# Reading an antibody interface on thioredoxin

The target is a thioredoxin from Bacillota, a member of a family of small redox proteins. Its binding site spans helices, strands and loops, mixing hydrophobic side chains with charged ones.

Target sequence: MDNFEEIHNIEEYKTVIQTRCIILFTANWCPDCMFIKPFIGDVAKNNPEFKYYMINRDLMIDLCKELDIMGIPSFVAYDHGLEIGRFVSKLRKTREEIEKFIESVK

Starting antibody Fv: VH: EVQLQQSGAELVKPGASVKLSCTASGFIFDFRFIHWVKQRPEQGLEWIGRINLVLGDTKYDPKFQGKATITADTSSNAAYLQLSSLTSEDTAVYFCARFLAPRDYWGQGTLVTVSS VL: DIVLTQSPASLAVSLGQRATISCRASESFSSGRVSLMHWYQQKPGQPPKLLIYRVSELASGIPTRFSGSGSRTDFTLTINPVEADDVATYYCQQRSSYSVAFGGGTKLEIK

This is the structural model for those sequences.
Amino acid sequence: MDNFEEIHNIEEYKTVIQTRCIILFTANWCPDCMFIKPFIGDVAKNNPEFKYYMINRDLMIDLCKELDIMGIPSFVAYDHGLEIGRFVSKLRKTREEIEKFIESVK
Amino acid sequence: EVQLQQSGAELVKPGASVKLSCTASGFIFDFRFIHWVKQRPEQGLEWIGRINLVLGDTKYDPKFQGKATITADTSSNAAYLQLSSLTSEDTAVYFCARFLAPRDYWGQGTLVTVSS
Amino acid sequence: DIVLTQSPASLAVSLGQRATISCRASESFSSGRVSLMHWYQQKPGQPPKLLIYRVSELASGIPTRFSGSGSRTDFTLTINPVEADDVATYYCQQRSSYSVAFGGGTKLEIK
């Protein structure tokens, strides 16, 4: 995904959440994740206040359980190690909904 | 299941020091922060301070500067609260906690009694 | 540092009625637009239990009769309807990356 840097392990996760960032939880097999792929890079580009990362849920399943990530694609926002918002559900997410979430945590 | 297990009750004399422990069990990942909270009998909650388990730095409420020292041992998944120069005002229950939305984890509390 | 002032210090409410607890911060703190204001319930002999996080979000397992609202320096916990199990002390809490503050507490009783 354009403008999203992939996180591969828990140590990278711990480091990136020290910054003001948004993490996308996704998977390669996920149709709803494919739905956002055409536009999510532009959403990140248009909201440069955050750094953008992605996590493959299947590679980091224990972290996802710890964070109570109950569906994908899902978004969690951080600032200085604190979670400042989440948009977590099993439902497909539209561009408008994702932009509203980002606006709510700016 | 994440659980924070605290060390047992302490009965100590004025002027002494005590070191309390808080150990995570069932925890798969490092805590982001471990916080310590004081509650005197029939009183409210007072934040003592926290340690950032990732960066290793600590922060304290000014009231506890010089009184409290927070440390951690990540290899044993434990955090510690040391209280020095104990007085009767240090008699309280001390909690460790992990503040993580949408769910917190709190230890059961450790009673410290400073007997004159 | 931030000082949180709760009011009232205690309140008695009939079963089925609304209880309202206020928390005022000495200064506003936020990450962008987000206020890190939380609400806890504590019963005697137990650690505090998270009810509401980030002003208005229900914690896991908390019934919808608990709600939170507010912004900047003024925040409210509402319990509607009050049930017998709600007898407890309630605390507001504000977090930042550098510090945490608790309100002085509000004791709720059934009259």

Binder residues are marked VH or VL; unmarked residues belong to the target. Numbering is sequential along each chain, not an antibody scheme. Every structure and binding outcome here comes from computation, not measurement.

## Design 1

VH Phe29 has no steady target contact, while VH Arg98 forms a salt bridge with Glu66. What follows from VH Phe29Val with VH Arg98Gln?

Prediction: Computed binding goes down sharply, and no reliable pose emerges. Neutral glutamine cannot keep the salt bridge, though either edit could be responsible.

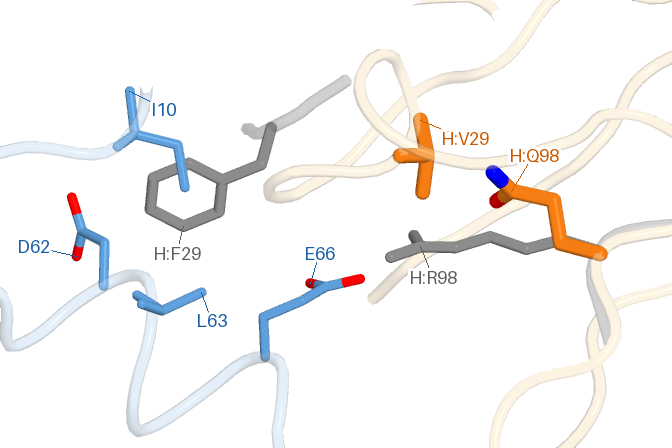
VH Phe29Val and VH Arg98Gln are overlaid on the baseline pose near Glu66, with old side chains gray, new ones orange and target residues blue. In every panel, a dashed line is a polar contact in that particular model; the text follows the consensus of the predictions, so the two can differ.

## Design 2

VH Arg32 touches Ile17 and hydrogen-bonds to Gly81's backbone; VL Arg33 pairs with Glu103 and bonds backbone to backbone with Lys106. How do VH Arg32Tyr and VL Arg33Val fare?

Prediction: The pair underperforms badly in silico, its placement uncertain. Losing the arginines' polar contacts may contribute.

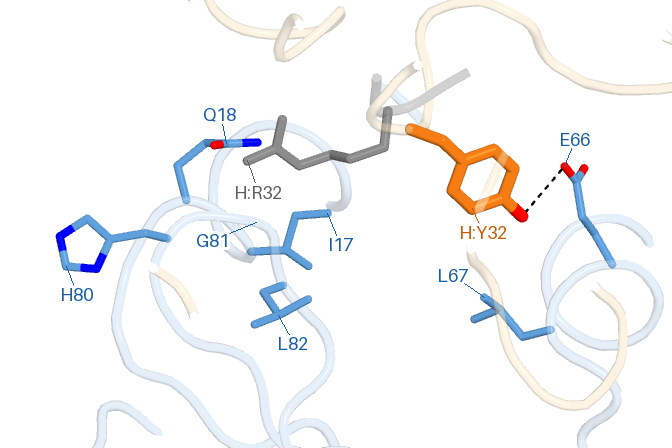
VH Arg32Tyr is shown near Ile17 and Gly81.

## Design 3

VH Phe33 rests against Gly81 and Leu82. What does VH Phe33Ile do alone?

Prediction: Predicted binding is reduced, with no dependable pose. A flat ring probably covers the glycine better than a branched chain does.

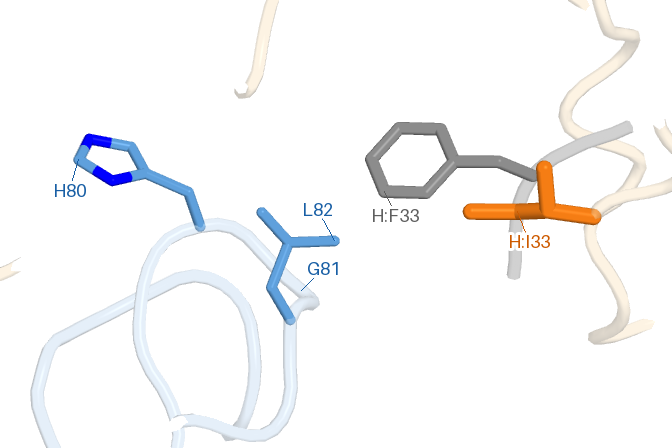
VH Phe33Ile appears beside His80, Gly81 and Leu82.

## Design 4

VL Gly32 grazes Arg20 and Lys106. What if VL Gly32Phe accompanies VH Phe29Val, at a position without steady contact?

Prediction: The combination is computed to be strongly unfavorable and cannot be confidently placed. Crowding in one loop or lost internal support in the other is plausible.

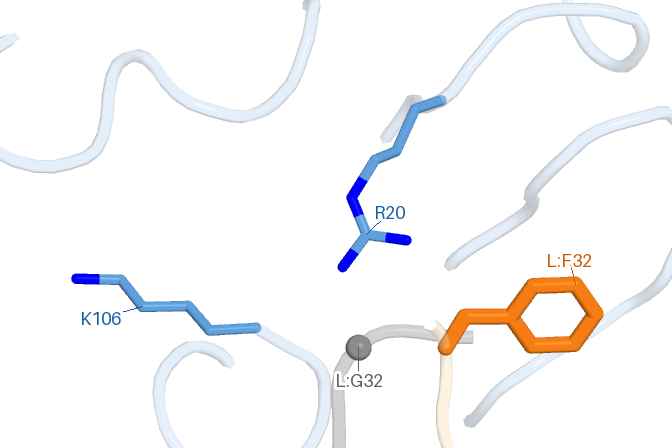
VL Gly32Phe is overlaid on the baseline pose near Arg20 and Lys106.

## Design 5

Consider again VH Phe33, against Gly81 and Leu82, and VL Gly32, brushing Arg20 and Lys106. What about VH Phe33Tyr with VL Gly32Leu?

Prediction: The modelled interface deteriorates severely, leaving the geometry unresolved. Both edits add bulk where room may be scarce.

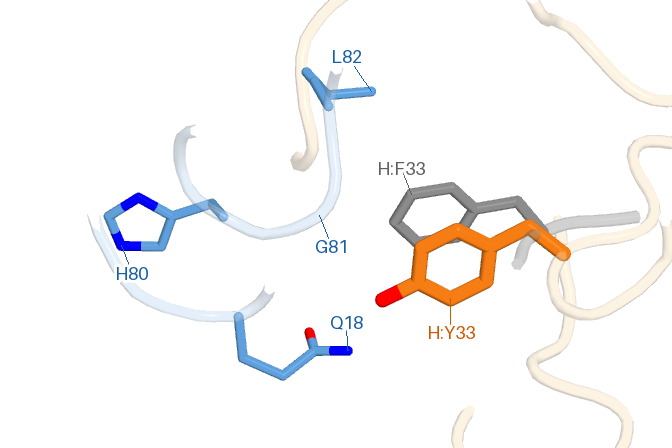
VH Phe33Tyr is overlaid on the baseline pose near Gly81 and Leu82.

## Design 6

VH Asp30 pairs with Lys14 near the like-charged Glu11; VH Phe29 lacks a steady partner. How do VH Phe29Asn and VH Asp30Glu compare?

Prediction: Computed binding drops steeply, without a trustworthy pose. The charge is conserved, so longer reach or altered loop shape may be responsible.

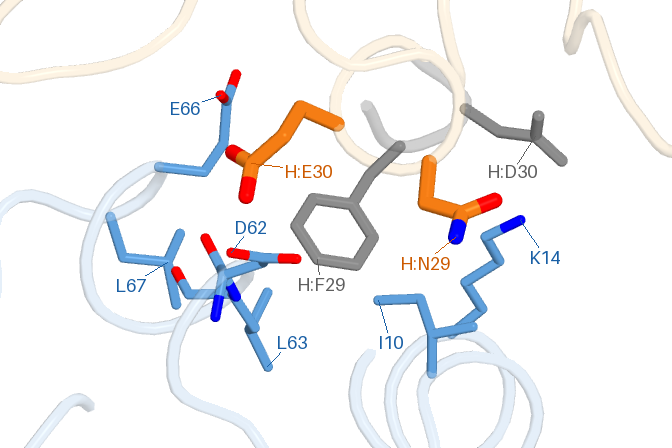
VH Phe29Asn and VH Asp30Glu are overlaid on the baseline pose near Ile10 and Lys14.

## Design 7

VH Val54 touches Lys14. VL Arg54 contacts Ile84 and holds Glu83 through a salt bridge and a hydrogen bond to its backbone. What do VH Val54Glu and VL Arg54Lys bring?

Prediction: Predicted binding is greatly reduced, and placement is uncertain. Lysine may not reproduce arginine's hydrogen bonding, or glutamate may pack poorly despite the nearby positive charge.

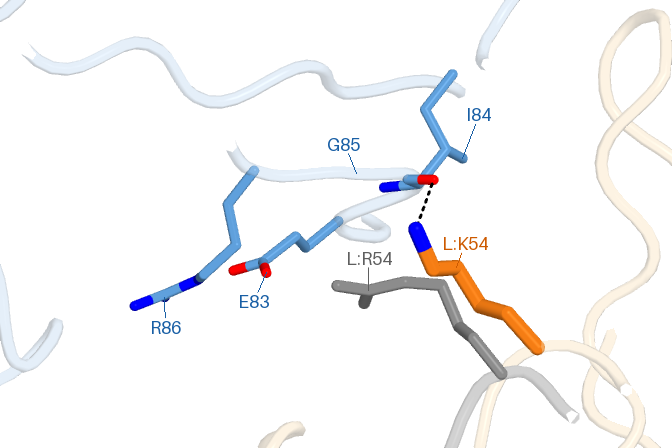
VL Arg54Lys is shown with Glu83, Ile84, Gly85 and Arg86.

## Design 8

In CDR-H1, VH Phe31 has no steady contact, and VH Arg32 meets Ile17 and Gly81. What happens with VH Phe31Leu and VH Arg32Tyr?

Prediction: This design outperforms the start in silico and becomes the baseline. VH Leu31 nestles against Ile10, Tyr13 and Lys14, while VH Tyr32 hydrogen-bonds to Tyr13 and touches Ile17. Both seem suited to this partly hydrophobic helix face. The same tyrosine appeared in Design 2, so the accompanying edit matters.

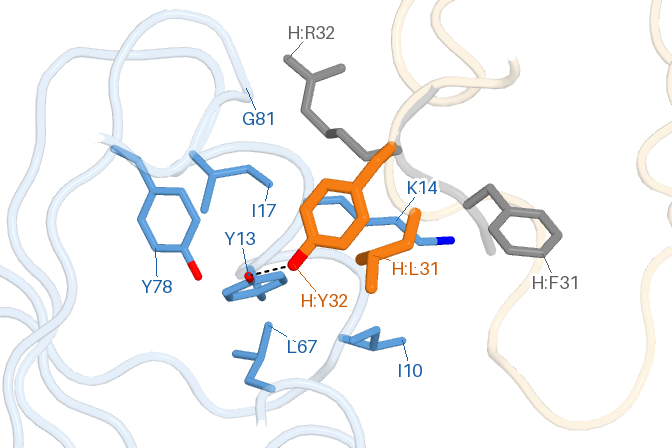
VH Phe31Leu and VH Arg32Tyr appear near Ile10, Tyr13, Lys14 and Ile17.

## Design 9

VH Asp30 pairs with Lys14, and VH Tyr32 engages Tyr13 and Ile17. Where do VH Asp30Tyr and VH Tyr32His lead?

Prediction: The modelled interface deteriorates. VH Tyr30 touches Ile10 and VH His32 hydrogen-bonds to Glu66, but the salt bridge disappears and VH Leu31 leaves Tyr13 and Lys14. The gains apparently cannot repay those losses.

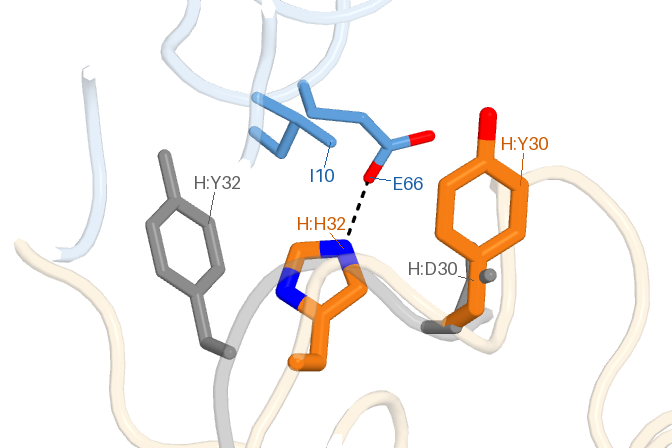
VH Asp30Tyr and VH Tyr32His appear near Ile10 and Glu66, with the old binder overlaid on the new pose.

## Design 10

VH Phe33 still lies against Gly81 and Leu82. How does VH Phe33Ile behave on this baseline?

Prediction: Computed binding goes down again. VH Ile33 finds no lasting contact, and VH Tyr32 shifts toward Glu66. The repeated result suggests that the ring's shape matters.

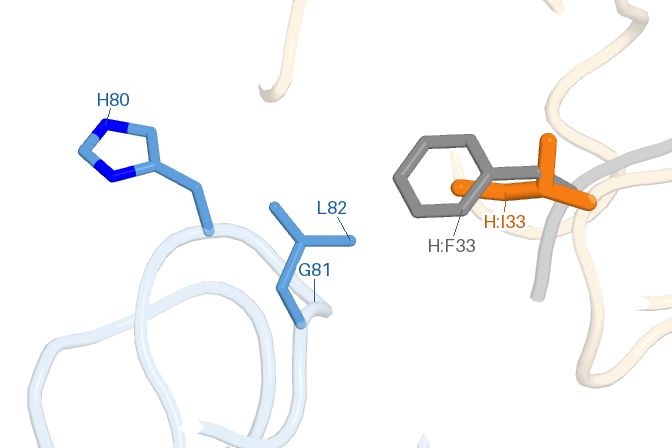
VH Phe33Ile is shown with His80, Gly81 and Leu82.

## Design 11

VH Ile28 leans on Ile10, and VH Tyr32 on Tyr13 and Ile17. What comes of VH Ile28Asp with VH Tyr32Arg?

Prediction: The edits are computed to be highly unfavorable, yielding no reliable pose. Both put charge into largely nonpolar contacts, where shedding water is probably costly.

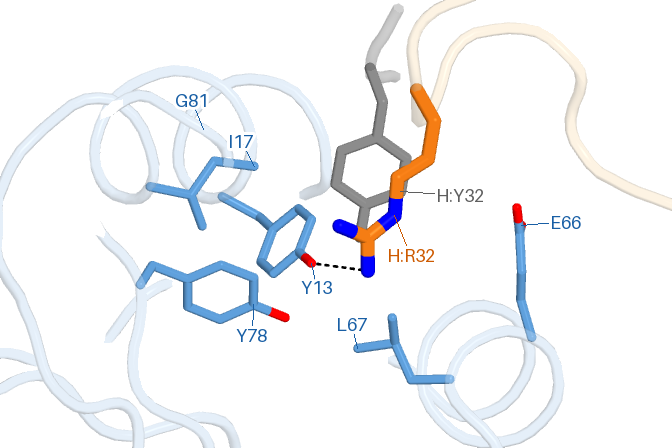
VH Tyr32Arg appears near Tyr13, Ile17 and Glu66.

## Design 12

VL Val34, in CDR-L1, sits against Ile84 and Val105. What is the effect of VL Val34Ala?

Prediction: Predicted binding is greatly improved, giving a new baseline. VL Ala34 has no steady contact, but VH Tyr32 trades its hydrogen bond to Tyr13 for one to Glu66, which the VH Ile28 backbone also engages. The smaller side chain may let the Fv settle differently; local contacts alone do not explain the gain.

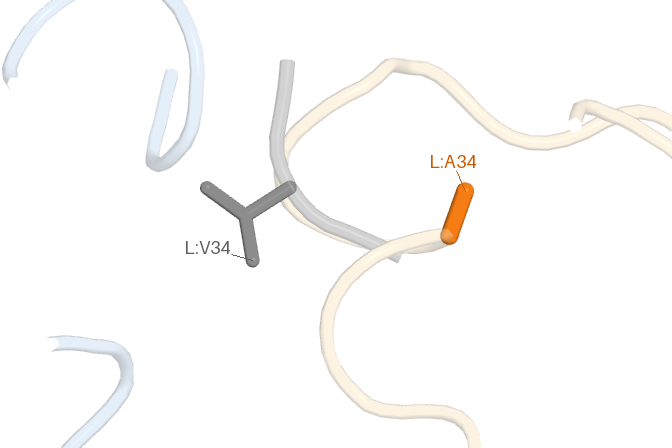
VL Val34Ala is shown with the old binder overlaid on the new pose and no target residue close enough to draw.

## Design 13

VH Leu55 touches Gln18, while VH Pro102 meets Leu67 and Asp68. How do VH Leu55Phe and VH Pro102Gln perform?

Prediction: They underperform by a wide margin in silico. VH Phe55 still touches Gln18, VH Val54 loses it, and VH Gln102 hydrogen-bonds to Asp68 and Arg86. The larger ring may displace its neighbor, but the contacts leave so large a decline unexplained.

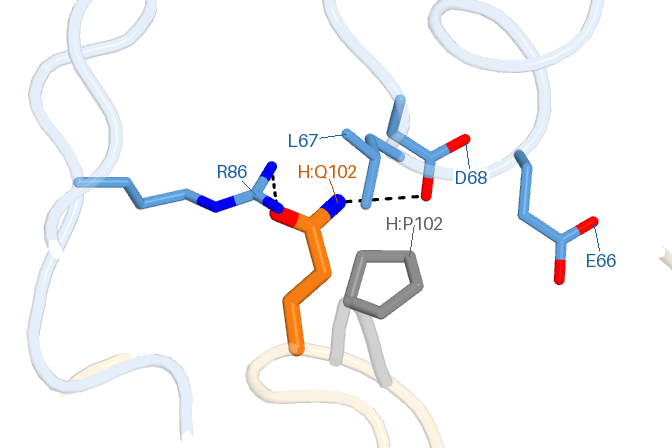
VH Pro102Gln appears near Leu67, Asp68 and Arg86.

## Design 14

VH Leu100 only skims Glu83, as VL Arg95 does Leu82. What results from VH Leu100Ser with VL Arg95Leu?

Prediction: Computed binding goes up, and both edits join the baseline. VH Ser100 has no steady partner, VL Leu95 packs against Leu82, and the VL Ala34 backbone bonds to Asp79. Matching leucine with leucine plausibly helps, although neither edit is tested alone.

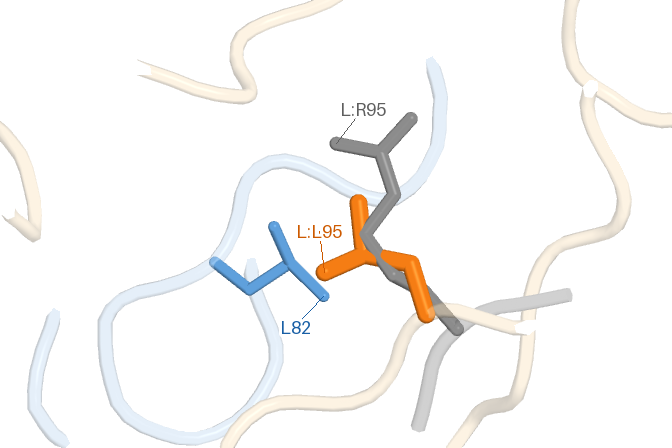
VL Arg95Leu is shown beside Leu82.

## Design 15

VH Pro102, in CDR-H3, now lacks steady target contact. What does VH Pro102Ser do?

Prediction: Predicted binding is essentially unchanged, and the baseline stays. VH Ser102 brushes Glu83 and Arg86, and VH Ala101 gains a backbone hydrogen bond with Glu83. Lost VL packing against Leu82 and Ile84 may offset this.

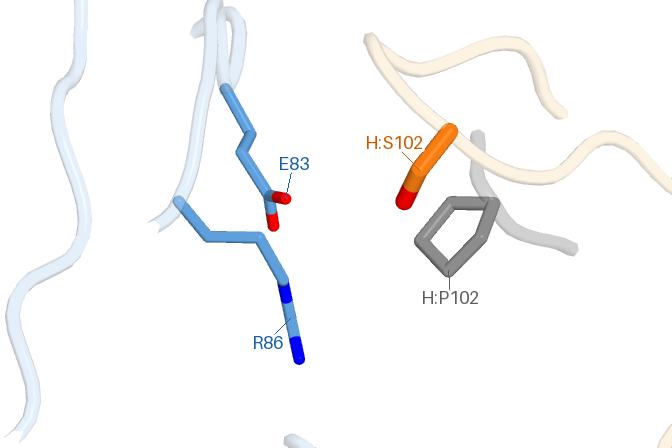
VH Pro102Ser appears near Glu83 and Arg86.

## Design 16

VH Leu31 contacts Tyr13, Lys14 and Glu66; VL Leu36 contacts Leu82 and Ile84. What about VH Leu31Arg with VL Leu36Phe?

Prediction: The modelled interface deteriorates sharply, with no dependable placement. Arginine may be repelled by Lys14, or phenylalanine may crowd the strand.

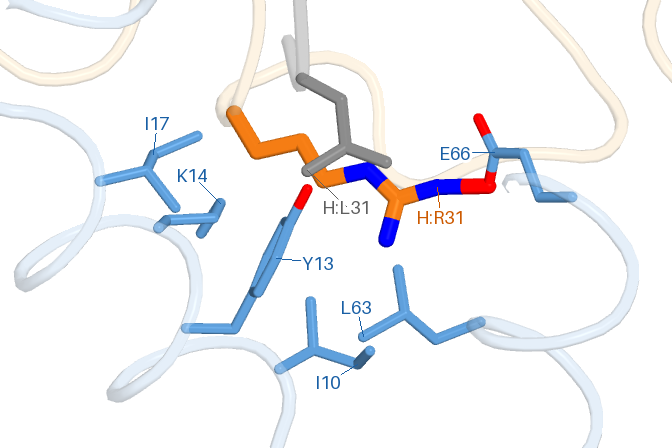
VH Leu31Arg is shown near Tyr13, Lys14 and Glu66.

## What does this target want?

Design 14 is the overall best, far outperforming the start in silico. It carries VH Phe31Leu, VH Arg32Tyr, VH Leu100Ser, VL Val34Ala and VL Arg95Leu, and its interface is confidently predicted.

Final sequence: VH: EVQLQQSGAELVKPGASVKLSCTASGFIFDLYFIHWVKQRPEQGLEWIGRINLVLGDTKYDPKFQGKATITADTSSNAAYLQLSSLTSEDTAVYFCARFSAPRDYWGQGTLVTVSS VL: DIVLTQSPASLAVSLGQRATISCRASESFSSGRASLMHWYQQKPGQPPKLLIYRVSELASGIPTRFSGSGSRTDFTLTINPVEADDVATYYCQQLSSYSVAFGGGTKLEIK

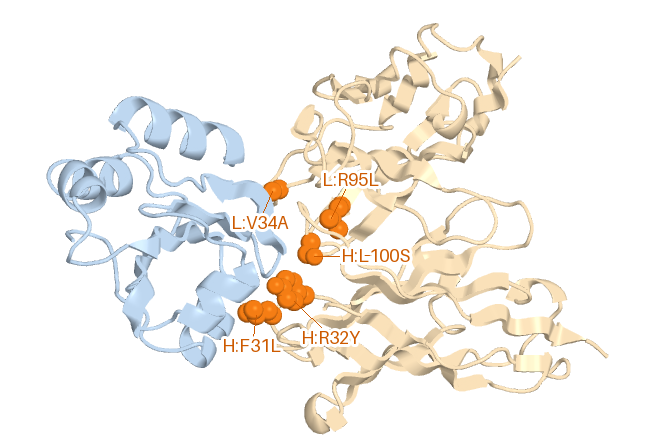
The final complex shows the target in pale blue, the binder in pale orange and side chains changed from the start as orange spheres.

Against the helices, the predictions favor aliphatic side chains at VH 28 and VH 31, covering Ile10, Tyr13 and Lys14. Polar partners surround them: VH Asp30 for Lys14, VH Tyr32 for Glu66 and VH Arg103 for nearby Asp68. VH Asn52, VH Val54 and VH Leu55 gather around Gln18.

From Asp79 to Gly85, they favor the flat ring of VH Phe33 over Gly81, leucines at VL 36 and VL 95 against Leu82, and a small residue at VL 34, with VL Arg54 lying along Ile84 and Gly85.

Single edits argue against isoleucine at VH 33 and valine at VL 34. Paired edits suggest, less firmly, keeping VH Phe29, avoiding bulk at VL 32, and keeping charge out of VH 28 and VH 31.